An aspartate on a helix of urease subunit gamma marks this target site, which also takes in nonpolar helical surface and the edge of a strand. The binder is an antibody Fv.

Target: MQLTPREFDKLLVYAMADVALKRKAKGLKLNYPEAVAVISAVALDGARAGKTIEEVTQDASAALTKADVMEGVADLIPMVQIEAVFTDGSRLVTVHTPIQ

Starting binder: VH: QITLKESGPTLVKPTQTLTLTCTVSGFSLTGVDLHWIRQPPGKALEWLGVIVNGFIYLYNAAFMSRLTITKDNSKNQVVLTMNNMDPVDTATYYCARDSVVHGSIDYWGQGTLVTVSS VL: DIQMTQSPSSLSASVGDRVTITCKASQDISDLLAWYQQKPGKAPKLLIYDADNLETGVPDRFSGSGYGTDFTFTISSLQPEDIATYFCQQDQNYPRTFGQGTKLEIK

In silico complex, binder last:
Amino acid sequence: MQLTPREFDKLLVYAMADVALKRKAKGLKLNYPEAVAVISAVALDGARAGKTIEEVTQDASAALTKADVMEGVADLIPMVQIEAVFTDGSRLVTVHTPIQ
Amino acid sequence: QITLKESGPTLVKPTQTLTLTCTVSGFSLTGVDLHWIRQPPGKALEWLGVIVNGFIYLYNAAFMSRLTITKDNSKNQVVLTMNNMDPVDTATYYCARDSVVHGSIDYWGQGTLVTVSS
Amino acid sequence: DIQMTQSPSSLSASVGDRVTITCKASQDISDLLAWYQQKPGKAPKLLIYDADNLETGVPDRFSGSGYGTDFTFTISSLQPEDIATYFCQQDQNYPRTFGQGTKLEIK
């Protein structure tokens, strides 16, 4: 199976997010890159599933809480933006204060 | 050959908006981490923000209220926009990318000095 | 933010001397530390990544060591072309943070 460069990059984010969610299920706290990966994967998956940008932003904002991450990680992510492909083209998903 | 080159104004007045363009060659903006970093004269480098893997944008919290990074893949360009410039923002501005092998920044643009004064 | 504190801030040495620069992180960064050389008016050049790995094309008189919070950069035998500012950078977290630099001069 051959992937385009964009498909390969998104697969790496999905792989990290999958590992991070397995760690979370075991009760382990997520570090900074794991948290960013989970939030980003939620946005990418929602866009691919045909959700609106508003629905995707809401889902990404609800993906993790402070209890899910290591101390200080929430404060290190005041905002993240994800370029995701929606049914009507690529759009920039902006998630303010994604971990509350 | 991998190159990055910063371009834009060298003199900006206080309160104006700075727009700098990083033009890349020899690699695709997809699948790389591309950073904006500045160095005030005689001071340490300051990290401003990054596009991770070409699609995740992260910002230094100290600058994010006035900083925007945008990308145009068709032009091989990444653009830094910084609002409300102040003399303390006088610095050499760099774009730079991570090694695809080990992840540390290994390619830097030549830098452009931006002076903010009346 | 992770603070990076370098020591010394400036250093004067003779050709052939062993030069040592230290960098301390305000929290554990494992081995995720890089060392850069910056000559006046030039962009930084990567010398060492992941604390002790020499970047391709960098002379082997440069080396690094450390883990956790305390890191050391060494030039085993100083050469005239090594006049520059040297600084560390942590790769553990965003924002990436840099040491203030060590200015190296030849006596």
């Amino acid at each position: 199976m051959q992937l385009t460069p964009r498909e390969f990059d998104k697969l790496l984010v999905y792989a990290m997010a999958d590992v991070a969610l397995k760690r979370k299920a075991k009760g382990l706290k997520l570090n900074y890159p794991e948290a960013v990966a989970v939030i980003s994967a939620v946005a990418l998956d929602g866009a691919r599933a045909g959700k609106t940008i508003e629905e995707v932003t809401q889902d990404a904002s609800a993906a993790l809480t402070k209890a899910d991450v290591m101390e200080g990680v929430a404060d290190l992510i005041p905002m993240v933006q994800i370029e995701a492909v929606f049914t009507d083209g690529s759009r920039l998903v902006t998630v303010h204060t994604p971990i509350q | 050959q991998i190159t990055l080159k910063e371009s834009g104004p060298t003199l900006v007045k206080p309160t104006q908006t700075l727009t700098l363009t990083c033009t890349v060659s020899g690699f695709s903006l997809t699948g790389v981490d591309l950073h904006w970093i500045r160095q005030p004269p005689g001071k340490a480098l300051e990290w401003l923000g990054v596009i991770v893997n070409g699609f995740i944008y992260l910002y230094n919290a100290a600058f994010m209220s006035r900083l925007t990074i945008t990308k145009d893949n068709s032009k091989n360009q990444v653009v830094l926009t910084m609002n409300n410039m102040d003399p303390v923002d006088t610095a050499t501005y760099y774009c730079a990318r991570d090694s695809v092998v080990h992840g540390s920044i290994d390619y830097w643009g030549q830098g452009t000095l931006v002076t903010v004064s009346s | 933010d992770i603070q990076m504190t370098q020591s010394p801030s400036s250093l004067s040495a003779s050709v052939g001397d062993r030069v040592t620069i230290t960098c301390k992180a305000s929290q554990d960064i494992s081995d995720l530390l890089a060392w850069y050389q910056q000559k006046p008016g030039k962009a930084p050049k990567l010398l060492i990544y992941d604390a002790d790995n020499l970047e391709t094309g960098v002379p082997d008189r440069f080396s690094g060591s450390g883990y956790g919070t305390d890191f050391t950069f060494t030039i085993s035998s100083l050469q005239p072309e090594d006049i520059a500012t040297y600084f560390c950078q942590q790769d553990q977290n965003y924002p990436r943070t840099f040491g203030q630099g060590t200015k190296l001069e030849i006596k």

All structures and changes in binding here are computed, not measured. Numbering is sequential along each chain, not by an antibody scheme, and binder residues are labelled heavy or light. Each trial alters the best design so far, the incumbent, which only a better variant replaces.

Heavy p.Phe55Asn + p.Tyr57Trp changes residues whose backbones hydrogen-bond to target Glu83 and Gln81, respectively. The phenylalanine also lies against target Asp9, Lys10, Val13 and Leu44, and the tyrosine against target Leu92. Is the variant predicted to be at least as good as the incumbent?

No, it falls short, and no reliable pose emerges. Polar asparagine may suit the largely nonpolar pocket poorly, though either mutation could be responsible.

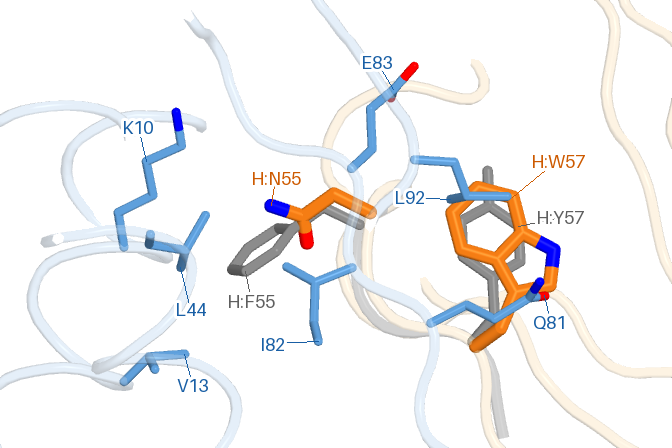
Heavy p.Phe55Asn + p.Tyr57Trp near target Val13, Leu44 and Leu92, with old side chains gray, new ones orange and target residues blue. Throughout, dashed lines are the polar contacts of just the one model drawn; the description keeps to bonds found in a majority of the models.

Heavy p.Gly31Glu + p.Leu58Tyr + light p.Tyr94Asn alters a backbone hydrogen-bond partner of target Asp9 and side chains touching target Val80 and Tyr32. Might poorer binding be expected?

Yes, far poorer, and the binder's placement is uncertain. An acid near target Asp9, extra bulk and a lost ring are all plausible causes.

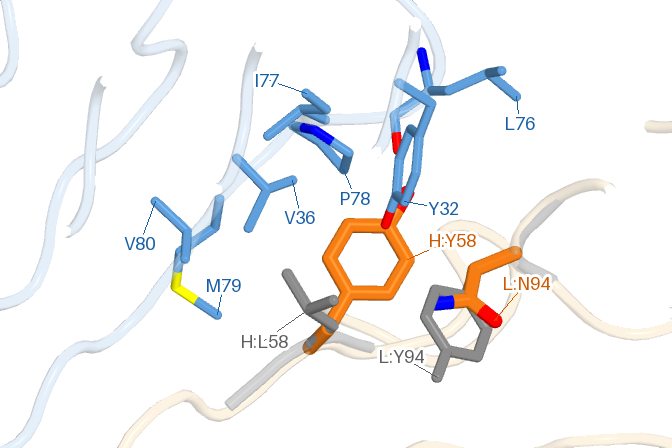
Heavy p.Leu58Tyr + light p.Tyr94Asn, laid onto the earlier pose beside target Val80 and Tyr32.

Heavy p.Gly54Glu replaces a glycine that grazes target Glu83. True or false: predicted affinity rises.

False; it goes down, with no dependable pose. In this version of the loop, glutamate may lack room or sit too near the target's acids.

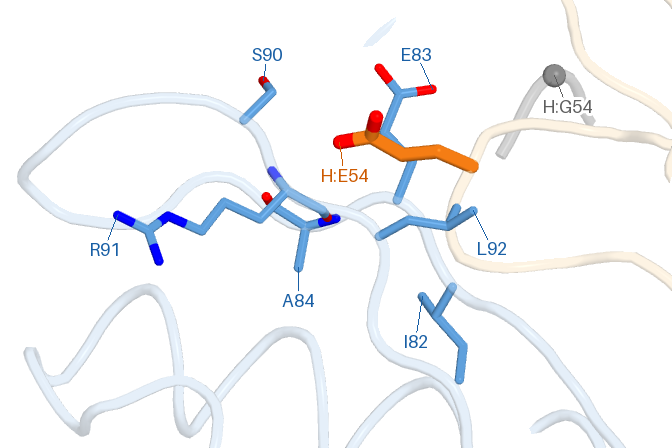
Heavy p.Gly54Glu, laid onto the earlier pose near target Glu83 and Leu92.

Heavy p.Thr30Ser + p.Asn53Phe changes residues resting on target Arg6 and Asp9, respectively. Does the modelled variant bind more tightly?

Yes, and it becomes the incumbent. The serine touches target Pro5, while the phenylalanine keeps target Asp9 and adds Val13. Burying more nonpolar surface may help, but neither mutation is tested alone.

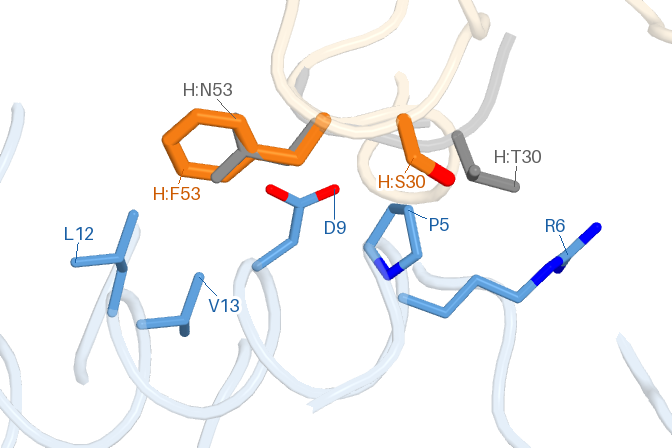
Heavy p.Thr30Ser + p.Asn53Phe with target Pro5, Asp9 and Val13.

Heavy p.Gly54Glu + p.Phe55Ile + p.Tyr57Phe alters the glycine beside target Glu83, the ring against target Val13 and Leu44, and the ring on target Gln81 and Leu92. Should this at least match the incumbent?

No, it is predicted to fall far short. Without a trustworthy pose the cause is unclear, though the glutamate has already done harm alone.

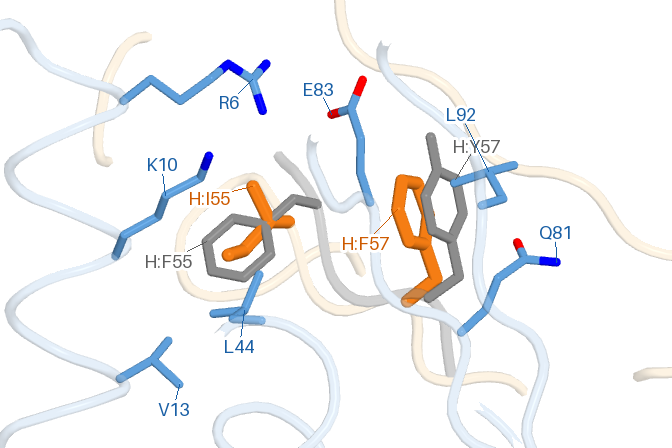
Heavy p.Phe55Ile + p.Tyr57Phe with target Val13, Leu44 and Gln81.

Heavy p.Phe55Asn + p.Tyr59Asn + light p.Tyr94Trp replaces rings that contact, in turn, the target's Val13 pocket, its Met79 and Gln81, and its Tyr32. Is weaker binding to be expected?

Yes, much weaker, and the complex cannot be modelled with confidence. Trading two aromatics for small amides probably sacrifices packing, although the tryptophan may contribute.

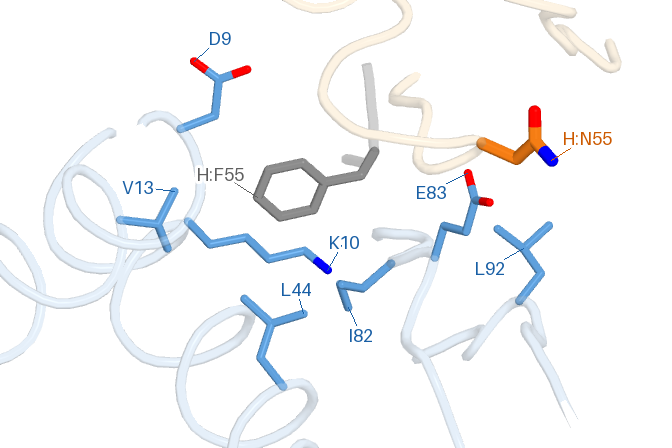
Heavy p.Phe55Asn, laid onto the earlier pose among target Lys10, Val13 and Leu44.

Heavy p.Ser30Asp + p.Phe55Ile + p.Tyr57Trp changes the partners of target Pro5, the Val13 pocket, and Gln81 with Leu92. True or false: this boosts computed affinity.

False; it drops. The aspartate forms a salt bridge with target Arg6 and the tryptophan reaches target Glu83, but the isoleucine misses target Val13 and Leu44. Heavy Gly31 also loses its hydrogen bond to target Asp9, suggesting that the loops sit less snugly.

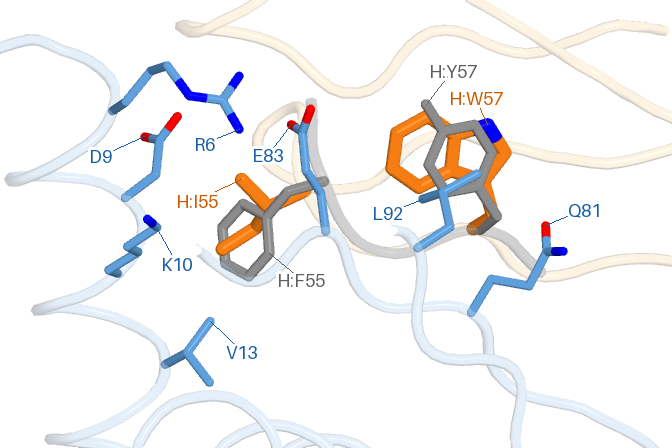
Heavy p.Phe55Ile + p.Tyr57Trp with target Lys10, Glu83 and Leu92.

Heavy p.Phe55Ile + p.Tyr57Phe + light p.Pro95His changes the rings on target Val13 and Leu92, along with a proline that has no steady contact. Is binding predicted to tighten?

Yes, and all three mutations are kept. Here the isoleucine reaches target Val13 and Leu44, both backbone bonds to the strand persist, and the histidine brushes target Tyr32. Packing extends to target Leu12 and Val36, though heavy Lys71 loses its salt bridge to target Glu83. The same heavy pair fares badly alongside heavy p.Gly54Glu, so context seems to matter.

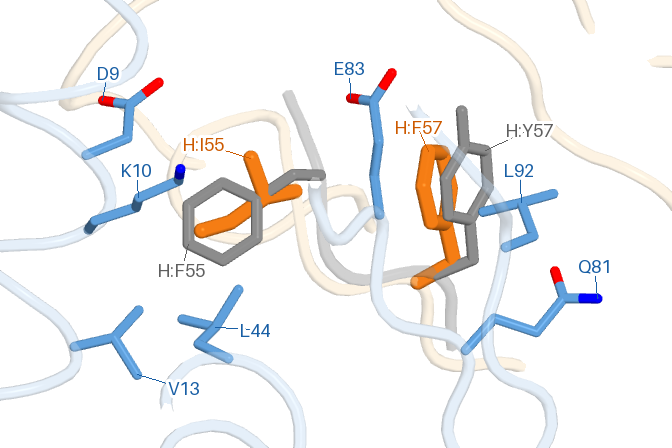
Heavy p.Phe55Ile + p.Tyr57Phe with target Val13, Leu44 and Leu92.

Heavy p.Asp33Thr replaces a residue with no lasting target contact. Does predicted binding clear the incumbent's bar?

Yes, by a wide margin, and the mutation stays. Threonine makes no lasting contact either, so contacts do not explain the gain. Removing a charge might favor the loop's bound shape or ease repulsion from target Asp9.

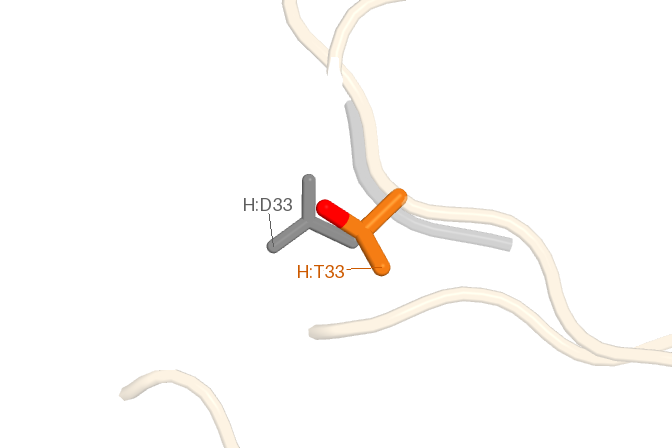
Heavy p.Asp33Thr, with no target residue close enough to draw.

Heavy p.Ser30Arg + light p.Tyr94Ile replaces a serine now hydrogen-bonded to target Asp9 and the Pro5 backbone, and a ring on target Tyr32. Might modelled binding suffer?

Yes, severely. The arginine only skims target Pro5, Arg6 and Asp9, while the isoleucine still meets target Tyr32. The lost hydrogen bonds are a likely cost, though the lost ring may also matter.

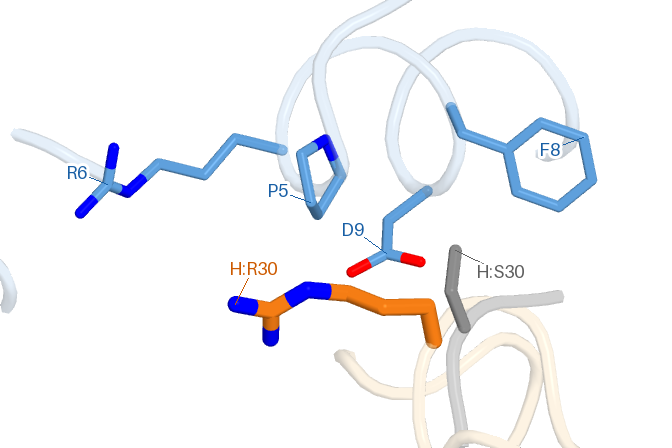
Heavy p.Ser30Arg with target Pro5, Arg6 and Asp9.

Heavy p.Phe53Ala + light p.Asn93Tyr changes a ring now covering target Asp9, Leu12 and Met16, and an amide against target Tyr32. True or false: expected affinity improves.

False; it falls sharply. Alanine scarcely reaches target Asp9. The tyrosine keeps target Tyr32 and adds Leu76, which light Ile2 stops touching. Uncovering the helix probably hurts, but the light mutation could also account for the drop.

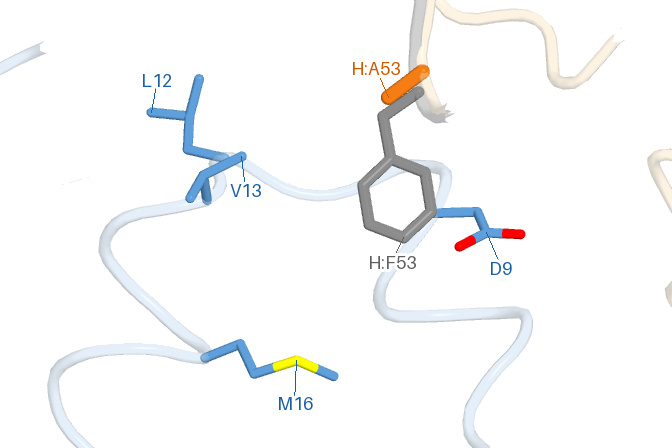
Heavy p.Phe53Ala with target Asp9, Leu12 and Met16.

Heavy p.Ile56Tyr enlarges a side chain nestled against target Val36 and Ser40. Is the computed binding tighter?

No, it is far weaker, with no convincing pose. The space beside this helix is probably too small for tyrosine.

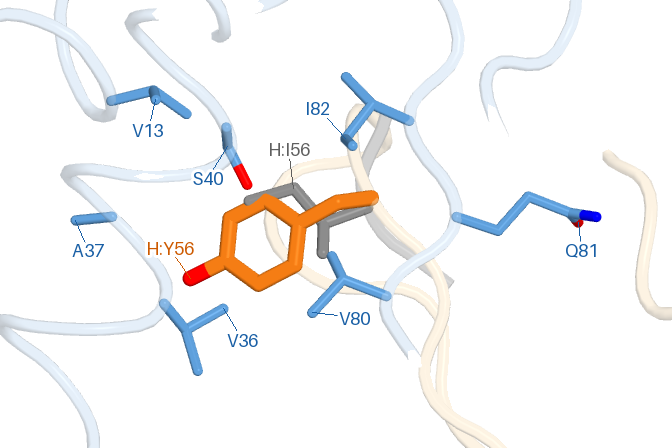
Heavy p.Ile56Tyr with target Val36 and Ser40.

Heavy p.Gly54Glu returns, with the glycine now lightly touching target Asp9 and Glu83. Is the variant predicted at least to equal the incumbent?

Yes, it surpasses and replaces it. The glutamate packs against target Asp9 despite their like charges, and light Tyr94 gains a backbone hydrogen bond to target Tyr32. The contacts do not fully explain the reversal; intervening mutations, perhaps the removal of heavy Asp33, may let the loop accommodate an acid.

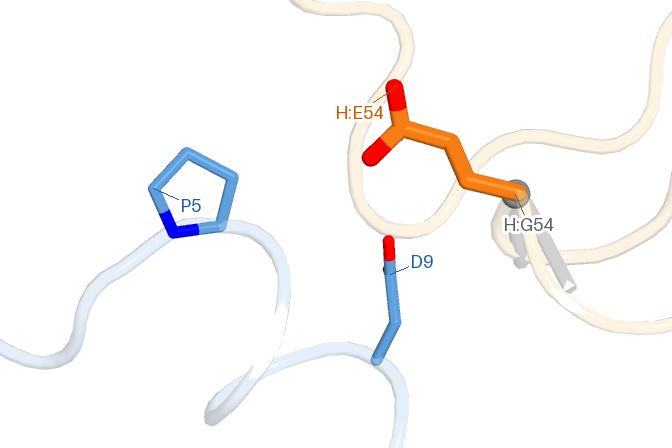
Heavy p.Gly54Glu with target Pro5 and Asp9.

Light p.Asn93Tyr, now alone, replaces the amide against target Tyr32. Might it be expected to bind more poorly?

Yes, far more poorly. The tyrosine touches target Tyr32 and Leu76, but light Ile2 loses that leucine and light Tyr94 loses its backbone hydrogen bond. The larger ring appears to displace its neighbors, outweighing heavy-chain contacts gained with target Val80 and Gln81.

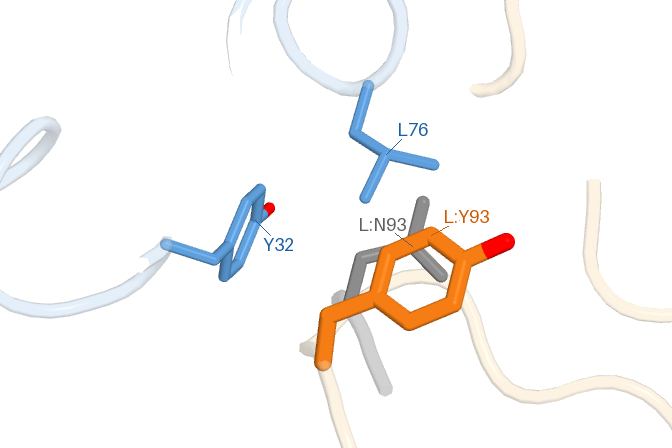
Light p.Asn93Tyr with target Tyr32 and Leu76.

Heavy p.Tyr59Ala removes a ring lying on target Met79. True or false: predicted affinity increases.

False; it drops steeply, and the pose is uncertain. A methyl group presumably cannot replace aromatic packing against methionine.

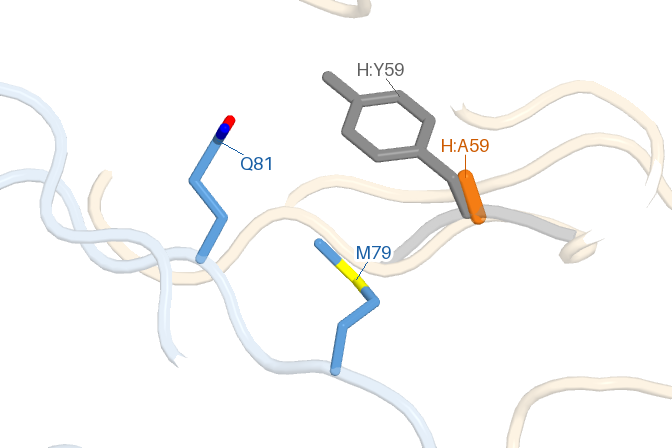
Heavy p.Tyr59Ala, laid onto the earlier pose beside target Met79 and Gln81.

Heavy p.Tyr59Asp swaps the same ring on target Met79 for an acid. Should this variant bind more tightly?

No, predicted binding is far weaker, again without a reliable pose. Alanine, aspartate and the earlier asparagine all lack the ring, which points to lost packing more than to charge.

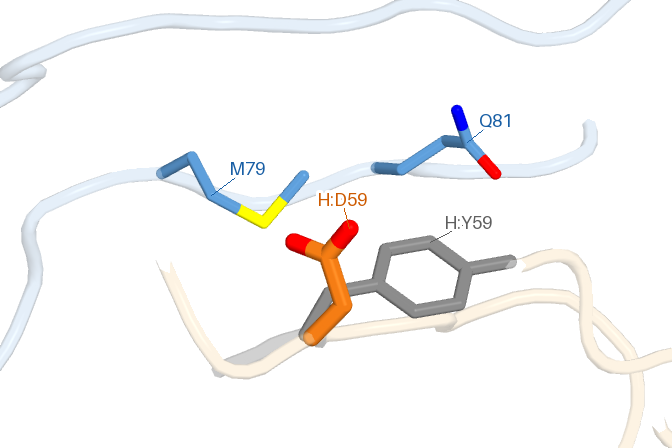
Heavy p.Tyr59Asp, laid onto the earlier pose beside target Met79 and Gln81.

The best design, predicted to bind far better than the start and modelled with confidence, carries heavy p.Thr30Ser + p.Asp33Thr + p.Asn53Phe + p.Gly54Glu + p.Phe55Ile + p.Tyr57Phe + light p.Pro95His.

Its sequence: VH: QITLKESGPTLVKPTQTLTLTCTVSGFSLSGVTLHWIRQPPGKALEWLGVIVFEIIFLYNAAFMSRLTITKDNSKNQVVLTMNNMDPVDTATYYCARDSVVHGSIDYWGQGTLVTVSS VL: DIQMTQSPSSLSASVGDRVTITCKASQDISDLLAWYQQKPGKAPKLLIYDADNLETGVPDRFSGSGYGTDFTFTISSLQPEDIATYFCQQDQNYHRTFGQGTKLEIK

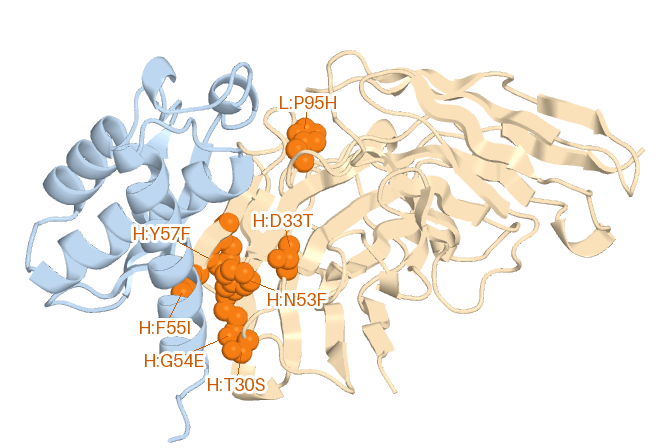
The whole final complex, with the target pale blue, the binder pale orange and side chains that differ from the start as orange spheres.

The predictions favor a heavy-chain loop that pairs its backbone with target Glu83 and Gln81 through positions 55 and 57, with nonpolar side chains such as isoleucine and phenylalanine there. They also favor a ring at heavy 53 over target Leu12, a compact aliphatic residue at heavy 56 against target Val36, and tyrosine at heavy 59 on target Met79. Small heavy Ser30 and Gly31 supply hydrogen bonds to target Asp9, while light Asn93 and Tyr94 hold target Tyr32.

Threonine is strongly preferred to aspartate at heavy 33, and glutamate at heavy 54 helps only in the later background. The clearest things to avoid are tyrosine's bulk at heavy 56 or light 93 and loss of the ring at heavy 59. Charged residues at heavy 30 and asparagine at heavy 55 also look unfavorable, though they are tested only in combination.